# Fitting an antibody to a KTSC domain

This site on a KTSC domain-containing protein from Bacillales posed a mixed chemical problem. Its strands and loops set glutamates and basic residues among tryptophans and aliphatic side chains, so an antibody had to cover nonpolar surface without stranding charges away from water. The structures and binding effects described here were computed, and none is an experimental result.

Target sequence: MTNHISGGNTVKSNRIKTVQVYKRDKWNMLNVEINGKTLILREISEEWGEECHTFLSRPAMMHWAEERFSPERFKGTEEERRQILENFRNI

Starting antibody Fv: VH: EVQLVQSGAEVKKPGSSVKVSCKASGYTFTNYTIHWVRQAPGQGLEWIGEINIYVDVQKYNQKFKDRATLTVDKSTSTAYMELSSLRSEDTAVYYCARKISGKRSAALEVWGQGTLVTVSS VL: DIQMTQSPSSVSASVGDRVTITCKASQSIGGDLAWYQQKPGKSPKLLIYKRNNLASGVPSRFSDSGSGTDFTLTISSLQPEDFATYFCQQRKGSVITFGGGTKVEIK

A model of the two together, with the target as the first chain:
């Protein structure tokens, strides 16, 4: 196996994992791809296409998320806003 | 520097297909959507479609959805647009373009040099 | 689909003139409108995106205005290098559409 590493231990080169923060449909979603310490955020919108950010730490990602989903900027419900931020925290 | 370099001009017969390539360099290929736009001689710009490389989702202008196919080869950082059942009115310069970096906008910041496809009738 | 009607189709102007170009959308669109410049034989060049955000290297004599259905590109003092064709572009929903273009010619 090219992934010679099996069993309970994950090797120095982990599989890239993707966490879905929200998904309304296939044209409107936000995913965070985790590759080691690198977090690649991709937000897709039918309105404007795609926005991509690379973060080298979870605090940097959370700072961005709190601004993007601040009460002033977020157009959805407060319940949706809180759920999205909670989903970021659980990455 | 960010570049999109397209394949060379093609002359095709009606009813055939053409596949135009667009090789990207200077940035992380999978982080950006690639669009295809054409321009017939003396005419304006017409959007063909887009491919989001990360999620492998294509979206097409309804006019082209039955004839156009957008694909990528991630290993070579190359996007492809294939147009089938060619007609004389498909004679145009075909552009690939990349969405603007880091903005919530669909603006097309980086353009390939264009590929002239001539359909002889 | 939203149609973008661009006017005028051409304009003759002198260096130093103020030039305005209009795009009208067939229905109300959001603020993500873009403007492009294209010279003969060249690819389009992005000028302005998302209302008054100048693309890198674009001089400040270019600006835009408008909302809803009516949008305007303004060149405050036309320079020799500004003779070109200009296109607007919008995206609402899943489809990008362009205006038909306005050719700016030297008089």
């Amino acid at each position: 196996m090219t992934n010679h590493i099996s069993g309970g231990n994950t090797v120095k080169s982990n599989r890239i994992k993707t966490v879905q923060v929200y998904k309304r449909d296939k044209w409107n979603m936000l995913n965070v791809e985790i590759n080691g310490k690198t977090l690649i955020l991709r937000e897709i919108s039918e309105e404007w296409g795609e926005e991509c950010h690379t973060f080298l730490s979870r605090p940097a990602m959370m700072h961005w998320a709190e601004e993007r989903f601040s009460p002033e900027r977020f157009k959805g419900t407060e319940e949706e806003r809180r759920q999205i931020l909670e989903n970021f925290r659980n990455i | 520097e960010v570049q999109l370099v397209q394949s060379g001009a093609e002359v095709k017969k009606p009813g055939s297909s053409v596949k135009v390539s667009c090789k990207a360099s200077g940035y992380t290929f999978t982080n950006y959507t690639i669009h295809w736009v054409r321009q017939a001689p003396g005419q304006g710009l017409e959007w063909i479609g887009e491919i989001n490389i990360y999620v492998d989702v294509q979206k097409y202008n309804q006019k082209f959805k039955d004839r156009a196919t957008l694909t990528v080869d991630k290993s070579t950082s190359t996007a492809y647009m294939e147009l089938s059942s060619l007609r004389s009115e498909d004679t145009a310069v075909y552009y690939c373009a990349r969405k603007i970096s880091g903005k919530r906008s669909a603006a097309l910041e980086v353009w390939g040099q264009g590929t002239l496809v001539t359909v002889s009738s | 689909d939203i149609q973008m009607t661009q006017s005028p189709s051409s304009v003759s102007a002198s260096v130093g003139d103020r030039v305005t170009i209009t795009c009208k959308a067939s229905q109300s669109i959001g603020g993500d409108l873009a403007w492009y410049q294209q010279k003969p034989g060249k690819s389009p060049k992005l000028l302005i995106y998302k209302r008054n955000n100048l693309a890198s290297g674009v001089p400040s004599r270019f600006s835009d205005s408008g909302s809803g259905t009516d949008f305007t590109l303004t060149i405050s003092s036309l320079q020799p290098e500004d003779f070109a064709t200009y296109f607007c572009q919008q995206r609402k929903g899943s489809v990008i559409t362009f205006g038909g273009g306005t050719k700016v010619e030297i008089k």

HC and LC mark the antibody's heavy and light chains, each numbered sequentially rather than by an antibody convention. At the start, HC Tyr32, Thr33, Asn52 and Lys99 gathered around target Glu50, while HC Asn31 and Tyr54 met target Arg42. Each round mutated the incumbent, the best design so far, and mutations were carried forward only when the variant scored above it.

## Round 1: HC Ser105Arg and LC Asp32Phe

HC Ser105Arg with LC Asp32Phe scored below the starting design. The CDR-H3 serine had grazed target Trp48, and the CDR-L1 aspartate target Glu47 and Trp48. Both replacements were bulkier, but the variant could not be placed reliably on the target, so the cause stayed open.

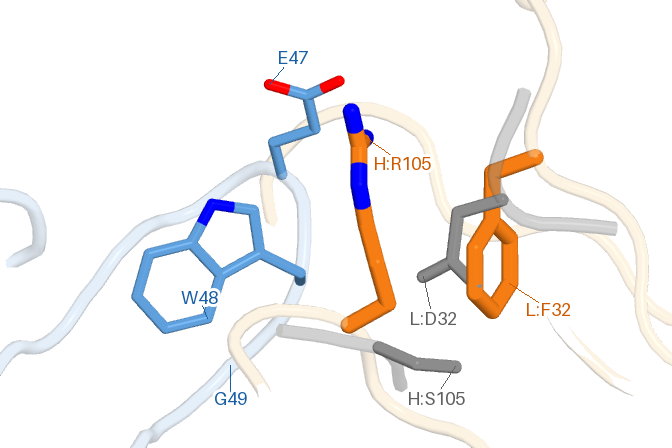
HC Ser105Arg and LC Asp32Phe are overlaid on the earlier pose, with old side chains gray, new ones orange and target Glu47, Trp48 and Gly49 blue. These views use one predicted model apiece and draw its polar contacts as dashes; a bond that most other predictions lack is treated as absent in the text.

## Round 2: HC Val55Tyr

HC Val55Tyr was predicted to bind better and became the incumbent. Valine at this CDR-H2 position had made no lasting contact. Tyrosine lay against target Met29, Asn31, Arg42 and Ile44 and hydrogen-bonded to the backbone of Asn31 and Arg42. A long ring with a polar tip apparently suited these strands, outweighing the loss of LC Arg91 packing against target Glu47.

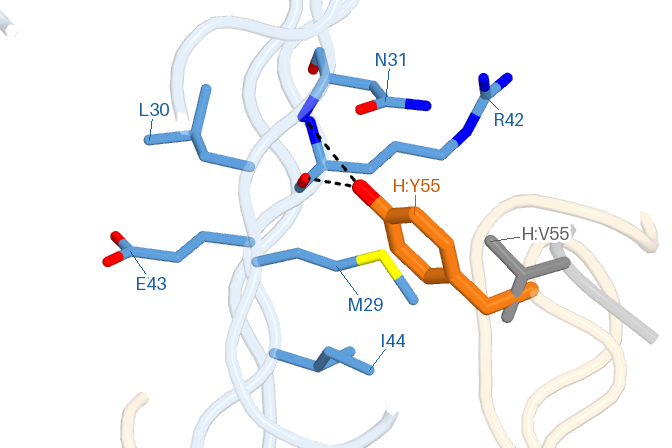
HC Val55Tyr is shown with target Met29, Asn31, Arg42 and Ile44.

## Round 3: HC Tyr32Phe and HC Thr33Pro

Together, HC Tyr32Phe and Thr33Pro in CDR-H1 scored below the incumbent. Phenylalanine lost the tyrosine's faint contact with target Glu50. Proline still rested on that glutamate but, lacking a hydroxyl and a backbone NH, gave up threonine's hydrogen bonds to it. That was a plausible cost, although HC Tyr55 also rearranged its contacts and neither mutation was tested alone.

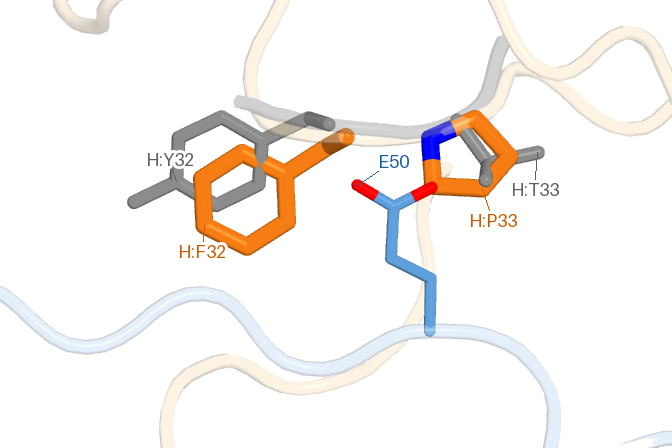
HC Tyr32Phe and Thr33Pro appear beside target Glu50.

## Round 4: HC Lys59Met

HC Lys59Met left predicted binding about unchanged and was not kept. Methionine preserved this CDR-H2 residue's packing against target Trp27 and also touched target Glu46, suggesting that the tryptophan contact depended on a long side chain more than on charge.

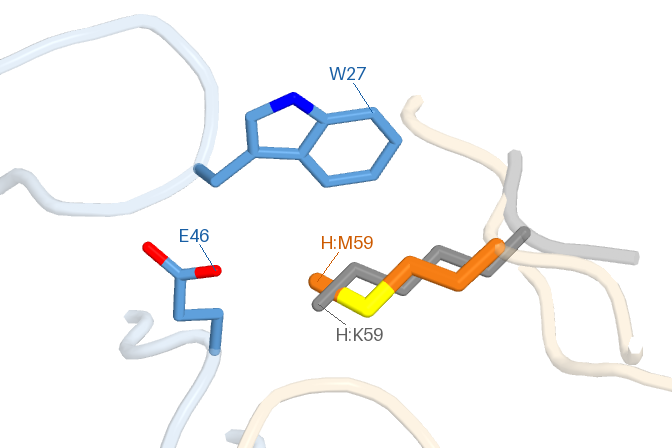
HC Lys59Met is drawn with target Trp27 and Glu46.

## Round 5: HC Val57Met

HC Val57Met scored far above the incumbent and replaced it. Valine in CDR-H2 had only brushed target Lys26, Trp27 and Ile44, whereas methionine settled against Lys26. Elsewhere, HC Tyr54 gained a hydrogen bond to target Glu33, and HC Lys99 a salt bridge to target Glu51. HC Tyr55 traded its bonds to the target backbone and its packing on target Asn31 for a hydrogen bond to that side chain. The flexible methionine may have let the wider interface seat better.

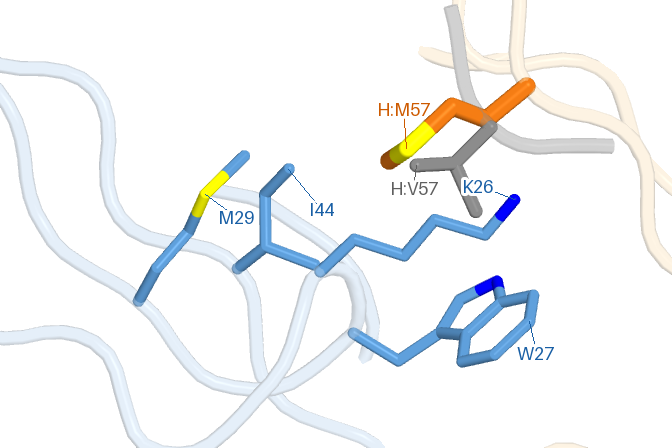
HC Val57Met is shown among target Lys26, Trp27, Met29 and Ile44.

## Round 6: HC Met57Ile

With HC Met57Ile, the antibody was predicted to bind worse. Isoleucine kept the contact with target Lys26 and added Trp27, so the contacts did not explain the drop. Since valine and isoleucine both branch close to the backbone, the position may have preferred an unbranched chain.

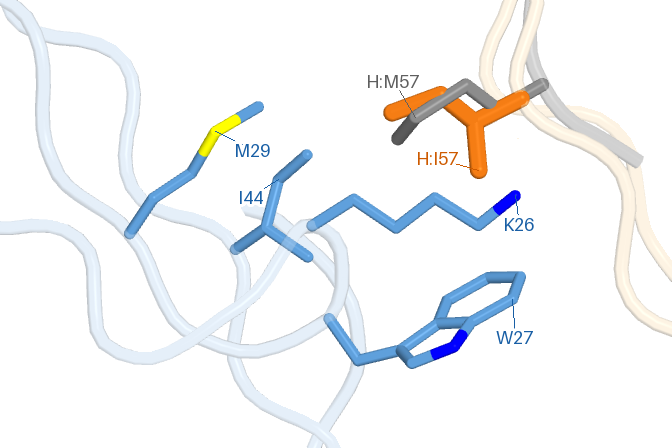
HC Met57Ile appears with target Lys26, Trp27, Met29 and Ile44.

## Round 7: HC Arg104Lys

HC Arg104Lys in CDR-H3 scored below the incumbent. Both residues lay against target Trp48, Glu51 and Arg68, bonded to Glu51 through their backbone, and held a positive charge near Arg68. Nothing in those contacts accounted for the difference.

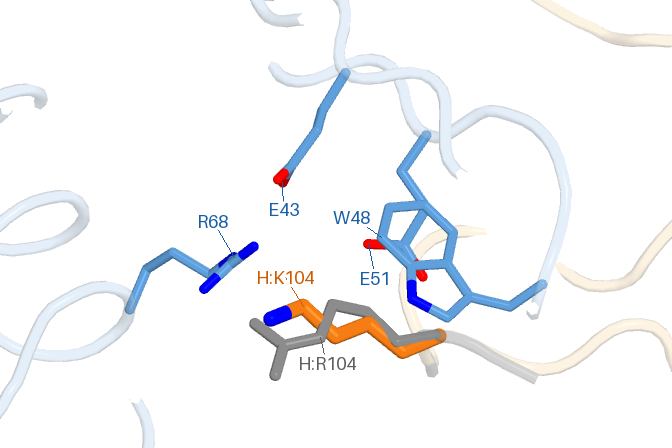
HC Arg104Lys is drawn near target Trp48, Glu51 and Arg68.

## Round 8: HC Asn52Ile and LC Ser94Gly

The pair HC Asn52Ile and LC Ser94Gly was predicted to bind better, and both were carried forward. By then the CDR-H2 asparagine only skimmed target Ile44 and Glu50; isoleucine packed against both and against target Trp27. In CDR-L3, glycine lost serine's backbone-to-backbone hydrogen bond with target Glu46, which gained a salt bridge to HC Lys59. HC Glu50 also reached target Trp27, and HC Met57 target Ile44. Better nonpolar packing was a likely explanation, but the credit could not be divided between the mutations.

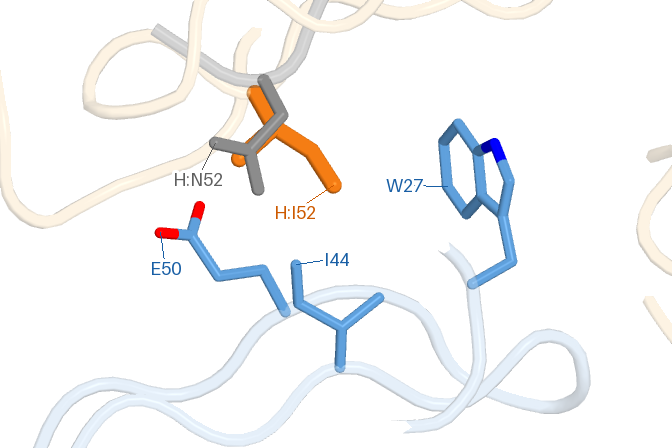
HC Asn52Ile is shown with target Trp27, Ile44 and Glu50.

## Round 9: HC Thr33Asn

Predicted binding worsened with HC Thr33Asn. Threonine had hydrogen-bonded to target Glu50, while asparagine hardly reached it or Gly49, and HC Lys99 lost its hold on both residues. As with proline, the drop accompanied loss of the threonine bond, suggesting that a precisely placed hydroxyl mattered more than polarity alone.

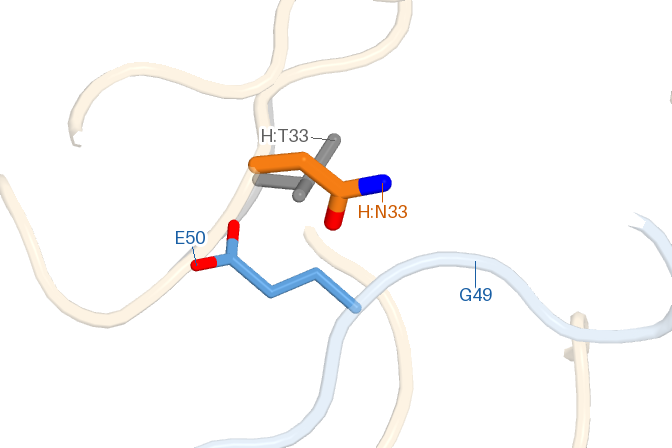
HC Thr33Asn appears beside target Gly49 and Glu50.

## Round 10: HC Glu109Leu

HC Glu109Leu scored about level with the incumbent, which stayed. Neither side chain at this CDR-H3 position made steady contact with the target, probably explaining why removing the charge mattered so little.

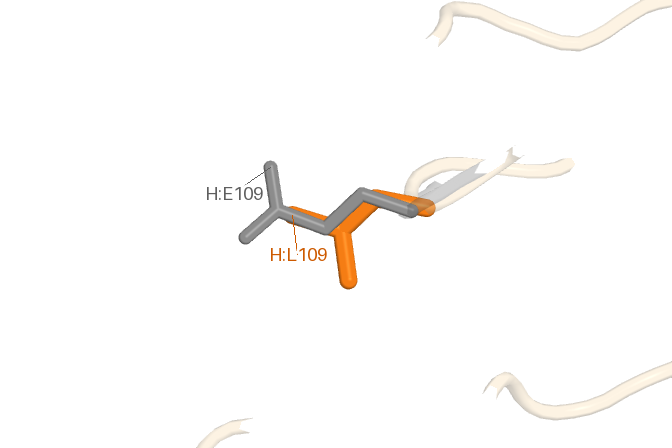
HC Glu109Leu is shown with no target residue close enough to draw.

## Round 11: HC Arg104Leu

HC Arg104Leu was predicted to bind about as well as the incumbent and was set aside. Leucine kept the packing against target Trp48 and Arg68 and the backbone bond to target Glu51, while removing a positive charge near target Arg68 and Arg73. Charge was thus apparently dispensable, yet relieving the repulsion brought no net gain, and lysine's poorer showing remained unexplained.

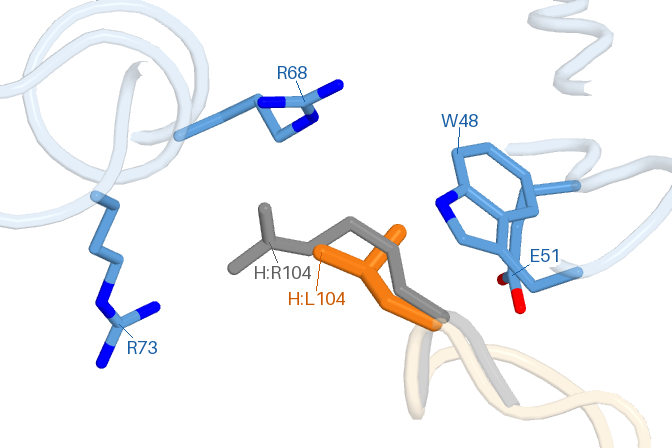
HC Arg104Leu is drawn with target Trp48, Glu51, Arg68 and Arg73.

## Round 12: HC Gly102Pro

HC Gly102Pro made no clear difference to predicted binding, so glycine remained. Its CDR-H3 backbone had hydrogen-bonded to target Glu51; proline instead leaned on target Glu51 and His53. The new packing may have offset the lost bond.

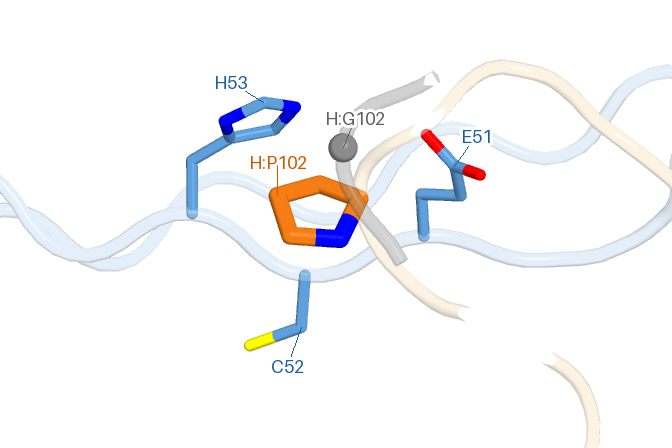
HC Gly102Pro appears with target Glu51, Cys52 and His53.

## Round 13: HC Ile52His and LC Gly93His

Combining HC Ile52His with LC Gly93His scored below the incumbent. The HC histidine retained target Ile44 and Glu50 but lost Trp27, and the LC histidine lost glycine's light touch on target Glu46. The salt bridge from HC Lys59 to Glu46 disappeared, while LC Lys92 gained one to target Glu47. A polar ring may have suited the nonpolar patch poorly, though either mutation could have been responsible.

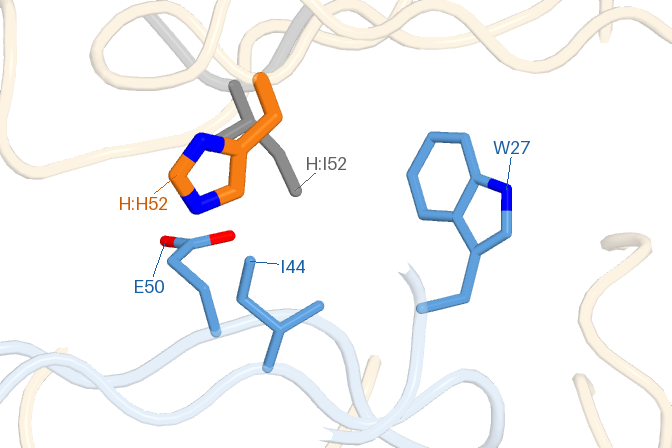
HC Ile52His is shown with target Trp27, Ile44 and Glu50.

## Round 14: LC Gly93Ser

LC Gly93Ser roughly tied with the incumbent and was not retained. Glycine and serine alike only grazed target Glu46, so the added CDR-L3 hydroxyl seemed to find no useful partner.

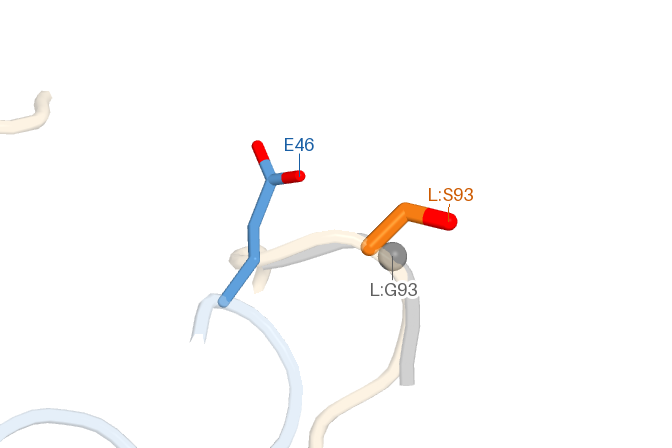
LC Gly93Ser is drawn beside target Glu46.

## Round 15: HC Ile52Phe

HC Ile52Phe was predicted to bind worse. The ring kept isoleucine's partners and added target Gly49, but the hydrogen bonds from HC Thr33 to target Glu50 and HC Tyr54 to target Glu33 vanished, as did HC Glu50's contact with target Trp27. The extra bulk probably displaced its neighbours.

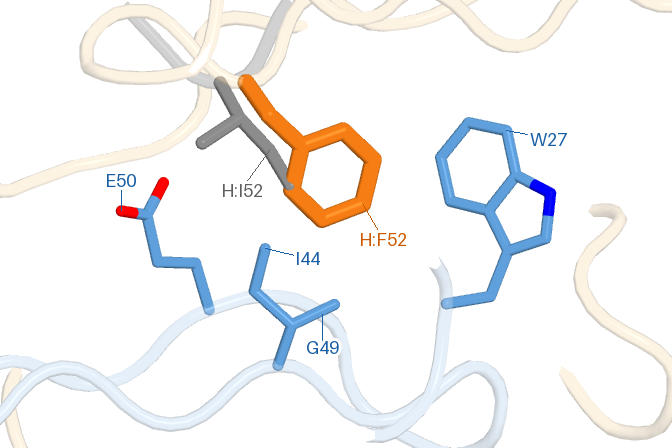
HC Ile52Phe appears among target Trp27, Ile44, Gly49 and Glu50.

## Round 16: HC Glu50Ile

HC Glu50Ile scored below the incumbent. This CDR-H2 glutamate had rested against target Trp27, whereas isoleucine made no stable contact, and HC Met57 lost target Ile44. Greater hydrophobicity apparently could not make up for shorter reach.

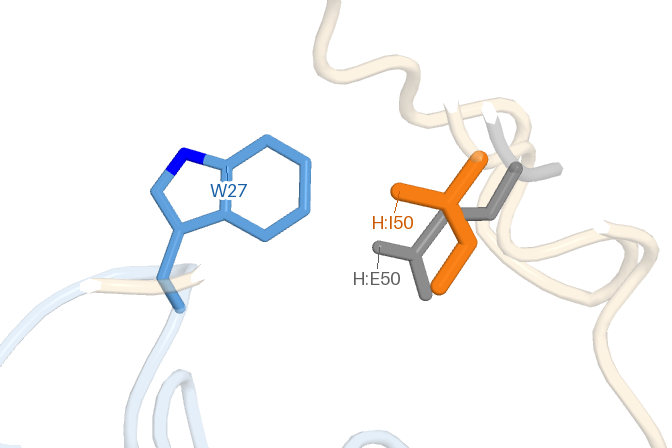
HC Glu50Ile is shown with target Trp27.

## The resulting design and the site's preferences

The best design was the incumbent from round 8, carrying HC Asn52Ile, Val55Tyr and Val57Met with LC Ser94Gly. It scored far above the start, and its interface was modelled with confidence.

Final antibody Fv: VH: EVQLVQSGAEVKKPGSSVKVSCKASGYTFTNYTIHWVRQAPGQGLEWIGEIIIYYDMQKYNQKFKDRATLTVDKSTSTAYMELSSLRSEDTAVYYCARKISGKRSAALEVWGQGTLVTVSS VL: DIQMTQSPSSVSASVGDRVTITCKASQSIGGDLAWYQQKPGKSPKLLIYKRNNLASGVPSRFSDSGSGTDFTLTISSLQPEDFATYFCQQRKGGVITFGGGTKVEIK

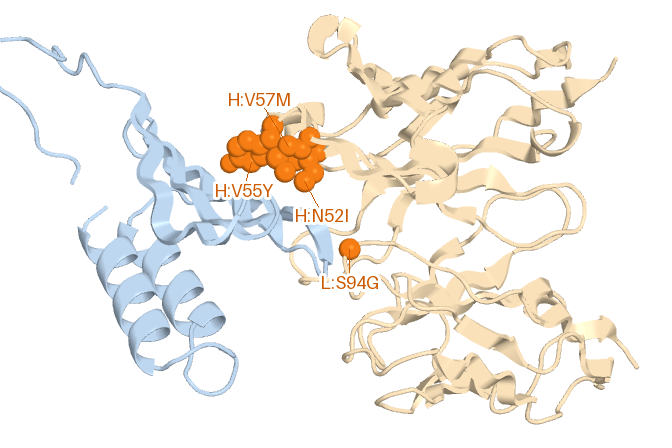
The whole final complex shows the target in pale blue, the antibody in pale orange and the mutated side chains as orange spheres.

The predictions favored a CDR-H2 fitted closely to the target surface around Lys26, Trp27, Met29 and Ile44. That meant a hydrogen-bonding aromatic at HC 55, a long unbranched chain at HC 57 and, less cleanly isolated, a medium aliphatic residue at HC 52, with enough reach at HC 50 and 59 to meet the tryptophan. Around this packing they favored polar partners for the target's glutamates: HC Thr33 for Glu50, HC Tyr54 for Glu33, and HC Lys99 and the CDR-H3 backbone for Glu51.

HC 104 accepted arginine or leucine, but lysine fared worse. The predictions also argued against replacing HC Thr33, putting a ring at HC 52, or branching near the backbone at HC 50 or 57. Added contact was a poor bargain when it cost neighbouring residues their hydrogen bonds to the target's glutamates.